Fitting a nanobody to an XRE family transcriptional regulator

How does a water-soluble protein cover a patch of methionine, leucine and phenylalanine? Such side chains offer little hydrogen bonding, so a partner has to match their shape and displace water from them. That is the problem at this largely helical site on an XRE family transcriptional regulator from Comamonadaceae. All structures and binding outcomes here are computed predictions, not laboratory measurements.

The target sequence is: MSTASLIEEAAKKAGSLRKLGLMLEIPAGNLTQMKQGKRHCNARTRARLAEIAGQDPTRAILEAFSEDLDDQDEIQKGAKQMLQAMLDAFPNRS

The starting nanobody is: QVQLQESGGGLVQPGGSLRLSCIASGRVSSIDVFGWFRQVPGKERTFVSGILTITGSTYYVNSVKGRFTISRDRAKNTVYLQMNSLKPEDTAVYYCAALDVSAGAFYWGQGTQVTVSS

Modelled complex:
């Protein structure tokens, strides 16, 4: 699930983007920038969003880690393969 | 930088058990994932098991599920692989691995030999 979709679902569950920001102790403007791809949403925040949205926070962490690695770097490509093996061992929920 | 040192390998009969240890030193707090890989001569290293440091969630390749257990002792900066019901097919060099996502760094230990034969 994309960062934008995850924030939208979490905001729906919280009642608004502003209420979501209060729950996370993150300014609503920062959440807007994350939705727009203008601000990085780290794995810990992504897990908290997933919990609020009723989704698996551990899967969200692994997906965030994989997205943060560079496909064109040989060392990081190997790390993405490890993360994919961990995701493949995971029950599919999305 | 993170340094990894494996130990605990050896020769064991089929059905036996071994416990591998991996001591991590350096900037260990930045590590997001620890894992174990294994390598048979002439083949690439393959994933065996991993542990996510934030949640403690553990992961296993199907061929080792129910027989191997990964665990972590934060106080000792040590990751373990408990290997039970060992089979000749588990014979390999076992490597500890650590991933620091923000640094884009993937660290390896030197490897420890596990040999399962009658």

Numbering runs sequentially along each chain and follows no antibody scheme. At the start, the nanobody's three binding loops, CDR1, CDR2 and CDR3, and its framework residues Phe37 and Phe47 cover a surface around target Phe65, Met82 and Met86. Each trial makes substitutions in the working design, the best nanobody so far, and is compared with it.

Should Asp32Leu with Tyr59Met be considered a downgrade? No, it is predicted to be a lateral move, and neither substitution is kept. In CDR1, Leu32 retains target Phe65 and adds Ile61. In CDR2, Met59 stays against target Met86 and Phe90 but trades Leu62 for Thr58. The changes seem to redistribute nonpolar contact without improving it.

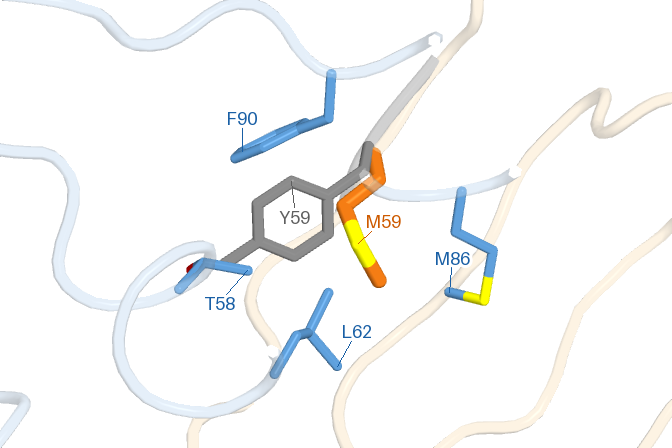
Tyr59Met, with the old binder laid onto the new pose, shows the old side chain in gray, the new in orange, and target Thr58, Leu62, Met86 and Phe90 in blue. Only one of the repeated predictions is pictured each time, with dashes for its possible hydrogen bonds; only those that persist from model to model count as bonds in the text.

Would Leu52Ile with Val101Pro bind better or worse? Worse, by prediction, so the starting design stays. CDR2's Leu52 touches target Ile61, Leu62 and Phe65, whereas Ile52 here meets Leu62 and Met86. In CDR3, Pro101 keeps target Phe65 but loses Leu69. Proline restricts the backbone and may reshape the loop, though its effect cannot be separated from isoleucine's.

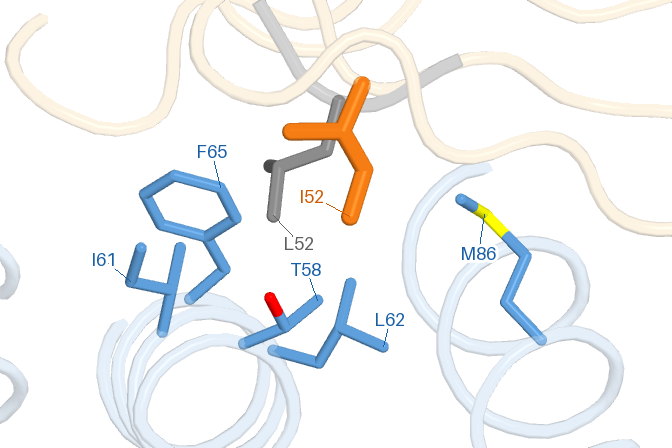
Leu52Ile is shown with target Ile61, Leu62, Phe65 and Met86.

In what direction would Tyr59Glu with Val101Trp move binding? Sharply downward in the prediction, and both are discarded. The variant has no reliable placement on the target. Glutamate puts a charge where tyrosine lies against target Leu62, Met86 and Phe90, and tryptophan may overfill valine's place beside target Phe65 and Leu69. Either could be responsible.

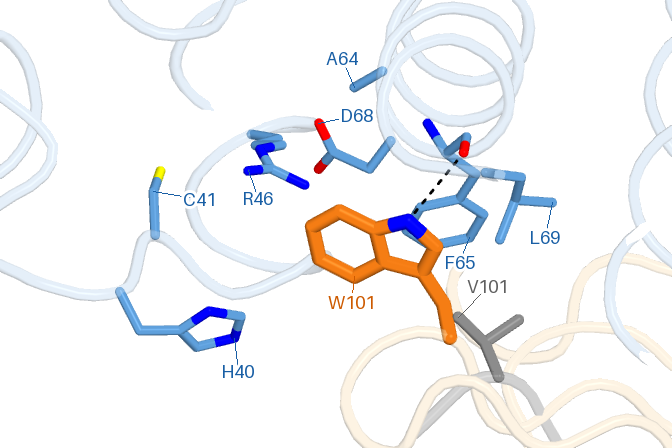
Val101Trp is shown near target Ala64, Phe65, Asp68 and Leu69.

If Val33Leu and Leu99Ile are made, does binding suffer? Yes, predicted binding suffers badly, and the pair is dropped. Val33 in CDR1 normally meets target Phe65, Met82 and Met86, while Leu99 in CDR3 meets target Ala79, Met82 and Leu83. The new arrangement is too uncertain to read, but the result suggests that conserving hydrophobicity is not enough at the center of the interface.

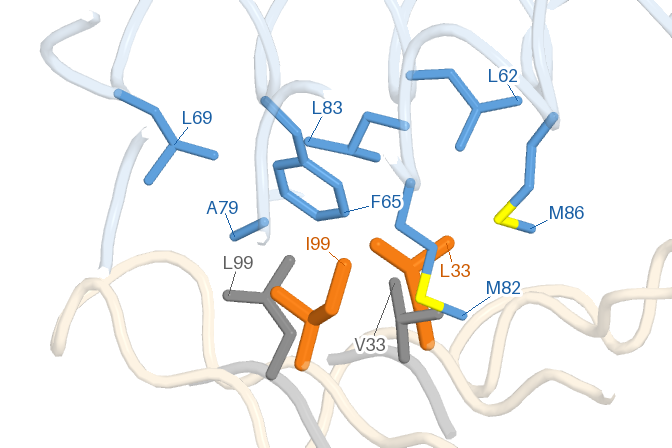
Val33Leu and Leu99Ile are shown with target Phe65, Ala79, Met82, Leu83 and Met86.

Does Val28Thr with Ala103Gly compromise binding? No, it is computed to match the working design, which stays unchanged. Position 28 in CDR1 makes no lasting target contact with either side chain. Position 103 in CDR3 goes from no lasting contact to grazing target Gln72. A salt bridge appears between nanobody Glu44 and target Lys77, without evident net benefit.

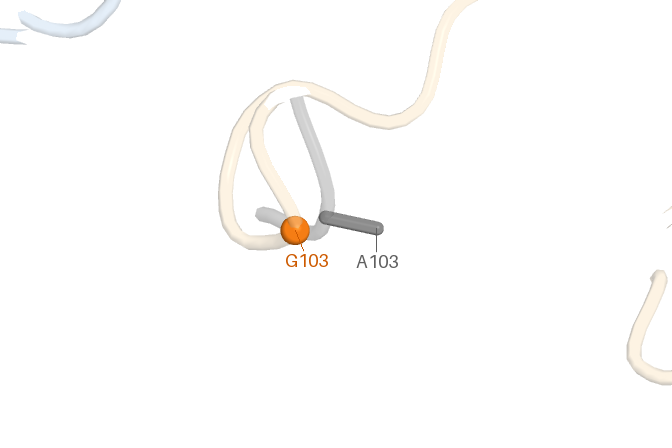
Ala103Gly is shown with no target residue close enough to draw.

What do Asp32Trp and Phe106Ile mean for target engagement? Much weaker engagement is predicted, so neither is kept. No dependable structure emerges. Tryptophan adds considerable bulk beside target Phe65, while isoleucine removes the CDR3 ring that covers target Gly78, Ala79 and Met82. Small residues let a flat ring lie close to a helix, a fit that a branched side chain may not reproduce.

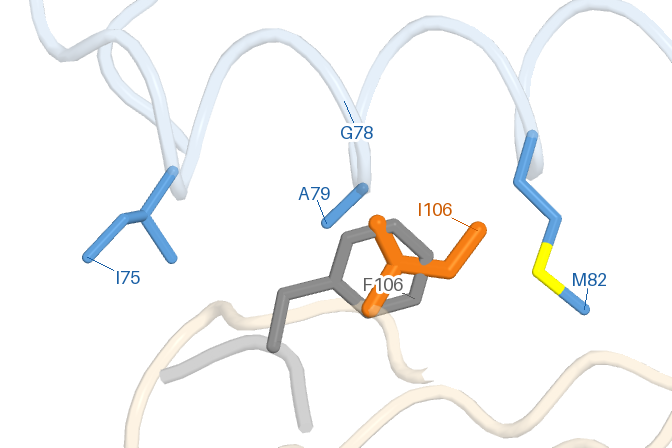
Phe106Ile is shown with target Ile75, Gly78, Ala79 and Met82.

Is Ile54Trp with Leu99Trp a downgrade? Yes, a large predicted one, and it is set aside. Ile54 in CDR2 rests on target Ile61, and Leu99 sits among target Ala79, Met82 and Leu83. Crowding by the much larger tryptophans is plausible, although the variant cannot be positioned well enough to confirm it.

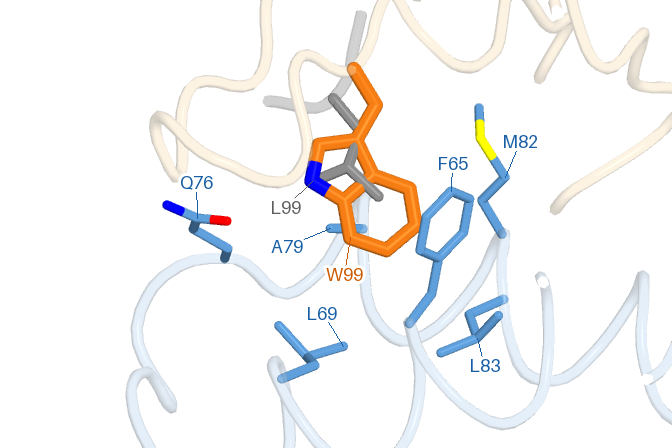
Leu99Trp is shown near target Phe65, Leu69, Ala79, Met82 and Leu83.

Would Val33Phe with Phe106Leu bind better or worse than the working design? It is expected to bind worse and is not kept. Both original residues touch target Met82, so the pair adds a ring at one point around that methionine and removes one at another. These changes apparently do not compensate, though the new contacts remain uncertain.

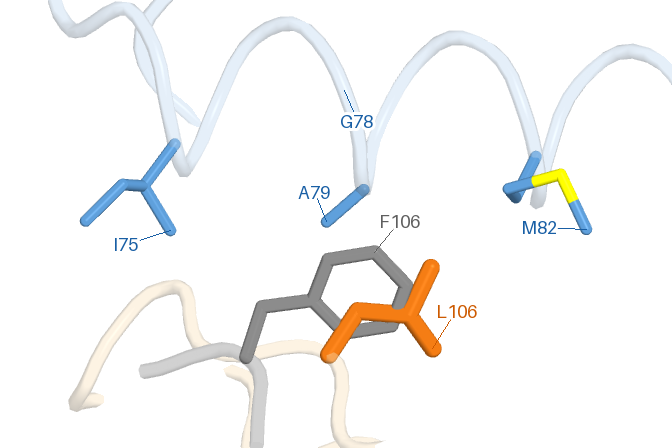
Phe106Leu is shown with target Ile75, Gly78, Ala79 and Met82.

Which way would Asp32Val with Leu52Ala move binding? Downward, as modelled, and both are dropped. Val32 leaves target Phe65 and only brushes Leu62. Ala52 gives up target Ile61, Leu62 and Phe65 for Thr58. The nanobody shifts, and its Thr55 gains a hydrogen bond to target Thr58, which seems insufficient to repay the lost packing.

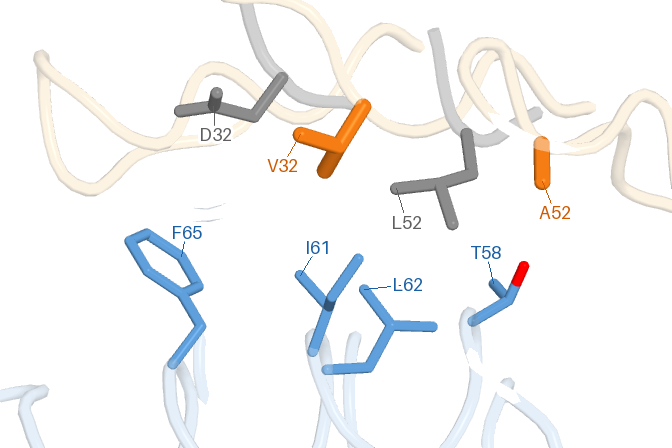
Leu52Ala and Asp32Val are shown with target Thr58, Ile61, Leu62 and Phe65.

Would binding suffer with Ser30Gly and Ala103Gly? No, it is predicted to hold steady, and the working design stands. Neither position, in CDR1 and CDR3 respectively, consistently touches the target before or after, which probably explains why these small side chains are dispensable.

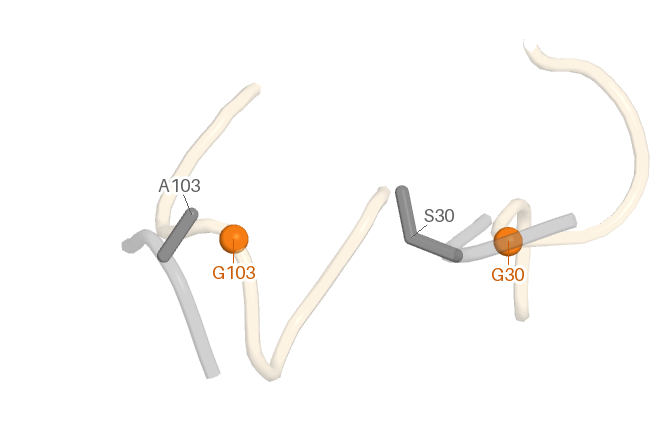
Ser30Gly and Ala103Gly are shown with no target residue near enough to draw.

Does Phe34Tyr with Tyr59Arg compromise binding? No, it is a predicted improvement, and both enter the working design. Position 34 in CDR1 has no regular target contact either way. Arg59 loses tyrosine's contact with target Leu62 but keeps Met86 and Phe90 and adds Thr58, Ala89 and Pro91. It also forms a salt bridge with target Asp56 and a hydrogen bond to the backbone of Met86. Arginine's hydrocarbon stem and charged tip appear to suit this border between nonpolar side chains and polar groups, although Tyr34 may contribute indirectly.

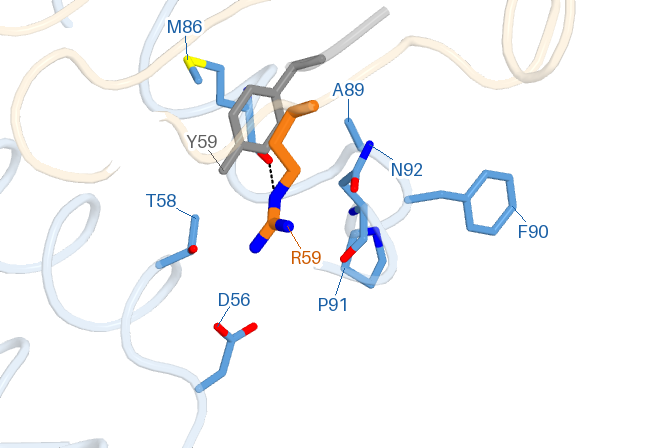
Tyr59Arg is shown with target Asp56, Thr58, Met86, Ala89, Phe90 and Pro91.

What follows for engagement from Arg59Tyr with Phe106Leu? It is expected to weaken, so Arg59 and Phe106 stay. Tyrosine regains target Leu62 but surrenders the salt bridge and backbone hydrogen bond. Leu106 touches target Gln76 and Gly78, no longer covering Ala79 and Met82. The cost could arise at either end of the interface.

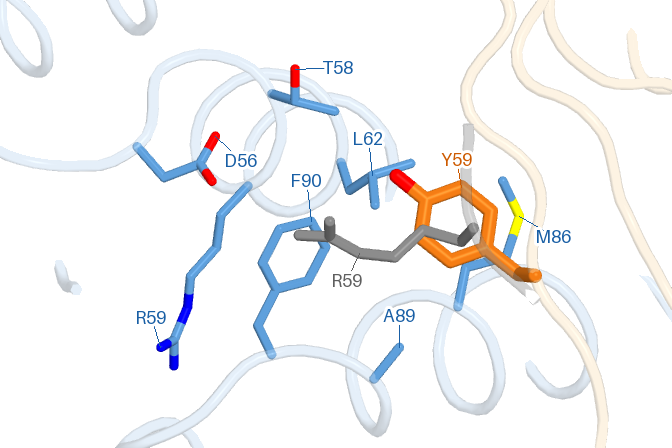
Arg59Tyr is shown with target Asp56, Leu62, Met86, Ala89 and Phe90.

Should Leu52Ile with Leu99Val count as a downgrade? No, it is a predicted upgrade, and both are carried forward. In the working design, Leu52 touches only target Ile61, and isoleucine adds Leu62. Val99 keeps target Ala79 but loses Leu69 and Leu83. A better fit at position 52 may outweigh that loss, but the contacts do not settle it. Ile52's earlier setback may therefore reflect its partner Pro101 or its different surroundings.

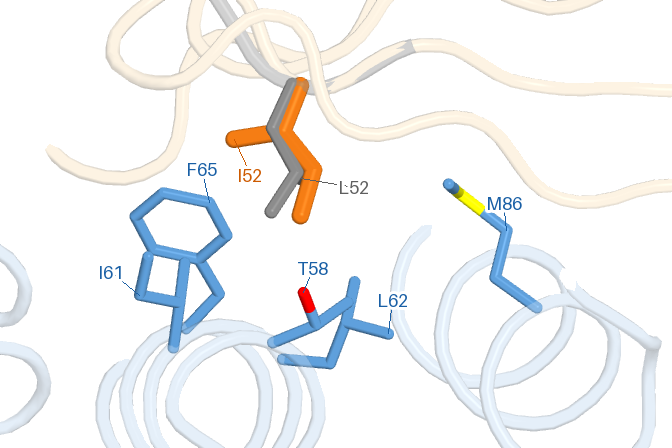
Leu52Ile is shown beside target Thr58, Ile61, Leu62, Phe65 and Met86.

Would Asp32Glu with Ser57Thr bind better or worse? Far worse, according to the prediction, and neither is retained. Glu32 still touches target Phe65. In CDR2, Thr57 remains against target Thr58 but loses serine's hydrogen bond to it. The added methyl group may turn the hydroxyl away, though so modest a contact change does not fully explain so large a drop.

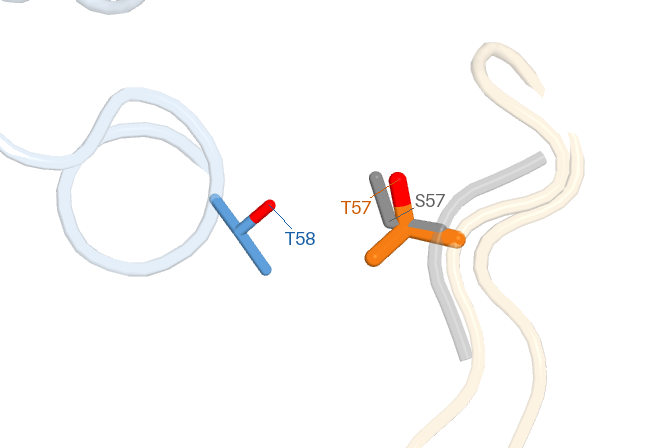
Ser57Thr is shown beside target Thr58.

In what direction would Ile52Leu with Arg59Tyr take binding? Steeply downward, as computed, so both reversions are rejected. Leu52 keeps target Ile61 and Leu62 and even adds Phe65. Tyr59 removes a close approach of like charges with the target's own Arg59, but forfeits the salt bridge to target Asp56, the hydrogen bond to Met86, and contact with Ala89 and Pro91. This again points to arginine's value, without isolating it.

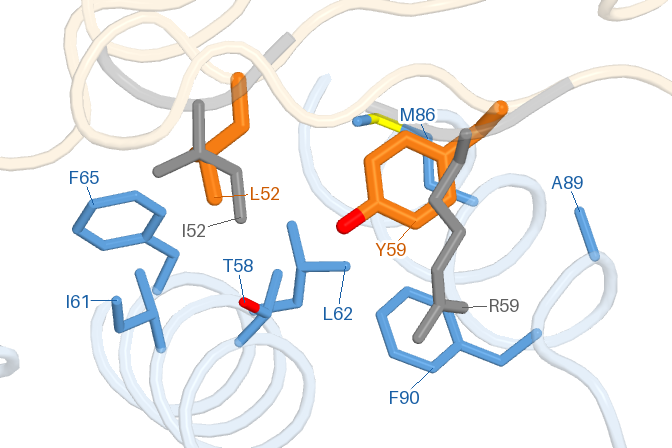
Arg59Tyr and Ile52Leu are shown with target Ile61, Leu62, Phe65, Met86 and Phe90.

If Tyr34Trp and Ser57Tyr are introduced, does binding suffer? Yes, severely in the prediction, and they are discarded. Position 34 only skims target Met82 with either ring. Tyr57 touches target Thr58 without the hydrogen bond, and nanobody Arg59 loses its bond to target Met86 and its contact with Pro91. The added bulk may disturb CDR2's polar contacts.

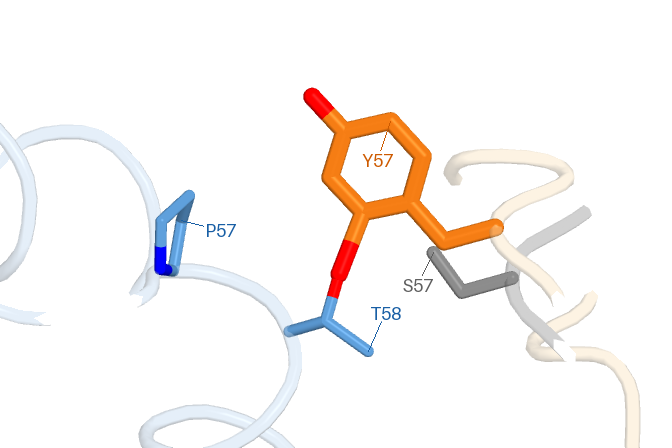
Ser57Tyr is shown with target Pro57 and Thr58.

Does Thr55Asp with Val99Ile compromise binding? No, predicted binding improves, and both join the working design. Val99 reaches only target Ala79, while isoleucine, one carbon larger, also reaches Met82 and Leu83. Asp55 in CDR2 stays peripheral, grazing target Thr58 as well as Ile61. Fuller packing at position 99 is a plausible reason, though aspartate may share the credit. The result also casts suspicion on Val33Leu in the earlier trial containing Ile99.

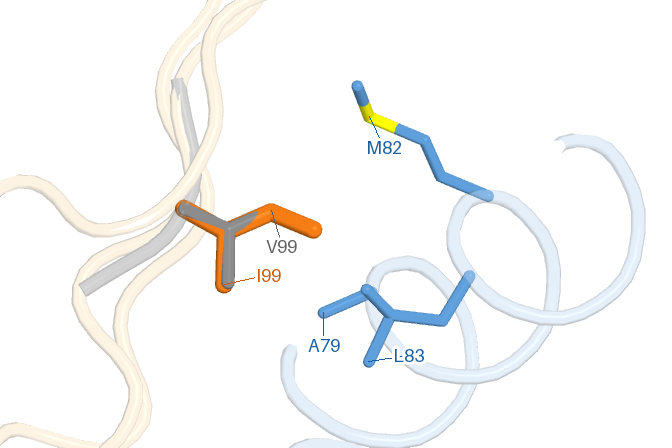
Val99Ile is shown with target Ala79, Met82 and Leu83.

What would Gly50Ser with Gly104Val do to engagement? It is predicted to weaken greatly, and both glycines stay. Gly50 in CDR2 lightly touches target Met86, and Gly104 in CDR3 brushes target Leu69, Ile75 and Gln76. Side chains here might crowd the interface or restrict the backbone, but the modelled complex is too uncertain to say.

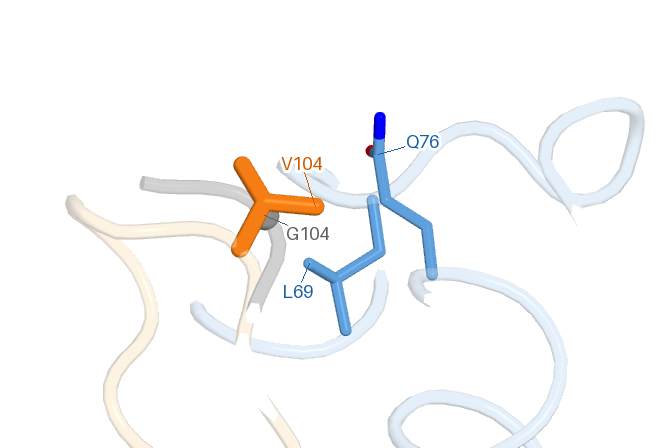
Gly104Val is shown with target Leu69 and Gln76.

Is Gly50Leu with Ile54Val a step down from the working design? Yes, a large one by prediction, and neither is kept. Leu50 gains packing against target Met86 and Phe90, but nanobody Phe47 loses target Met82 and Ala85. Target Phe65 loses contact with both the shortened position 54 and nanobody Ile52. The new contacts seem to come at the expense of established ones.

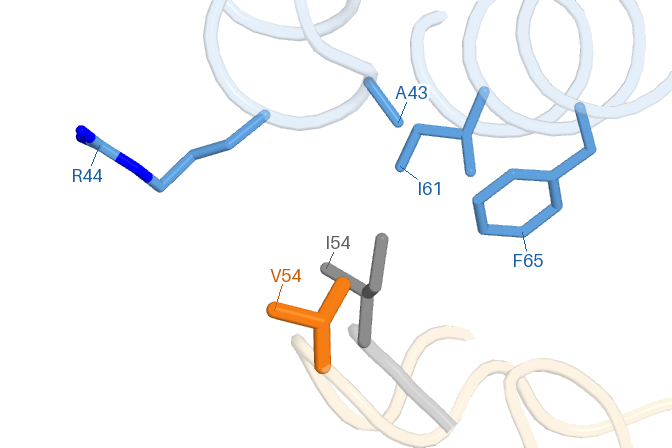
Ile54Val is shown with target Ala43, Arg44, Ile61 and Phe65.

The best design overall carries Phe34Tyr, Leu52Ile, Thr55Asp, Tyr59Arg and Leu99Ile. It is predicted to bind far better than the start, with a confidently modelled interface.

Its sequence is: QVQLQESGGGLVQPGGSLRLSCIASGRVSSIDVYGWFRQVPGKERTFVSGIITIDGSTRYVNSVKGRFTISRDRAKNTVYLQMNSLKPEDTAVYYCAAIDVSAGAFYWGQGTQVTVSS

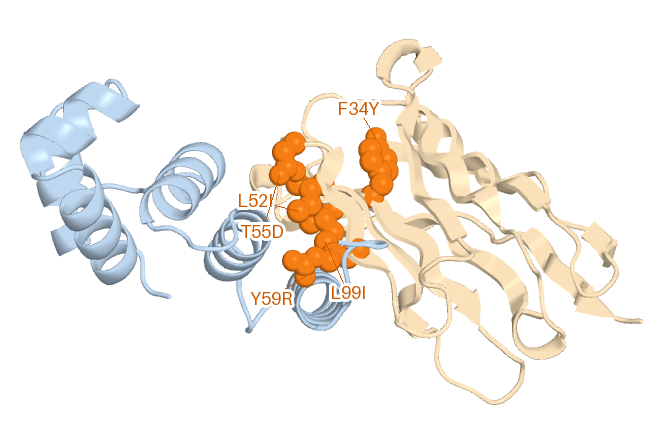
The whole final complex shows the target in pale blue and the nanobody in pale orange, with side chains that differ from the start as orange spheres.

What, then, does this target want from a binder? The predictions favor a closely fitted nonpolar center. Nanobody Val33, Ile52, Ile54 and Val101 surround target Phe65, while Ile99 fits against target Ala79, Met82 and Leu83. The ring of nanobody Phe106 covers target Gly78, Ala79 and Met82, and framework Phe37 and Phe47 help bury the methionines. At the edge, the predictions favor precise polar contacts: nanobody Arg59 reaching target Asp56 and the backbone of Met86 and Ala89, and a small Ser57 bonding to target Thr58.

The predictions disfavor variants that put tryptophan into the aliphatic positions, enlarge Val33 or Ser57, remove the Phe106 ring, or add side chains at Gly50 and Gly104. No replacement of Asp32 accompanies a gain, while nanobody positions 28, 30 and 103 tolerate the small changes tried. Because every trial pairs two substitutions, each preference at a single position remains an inference.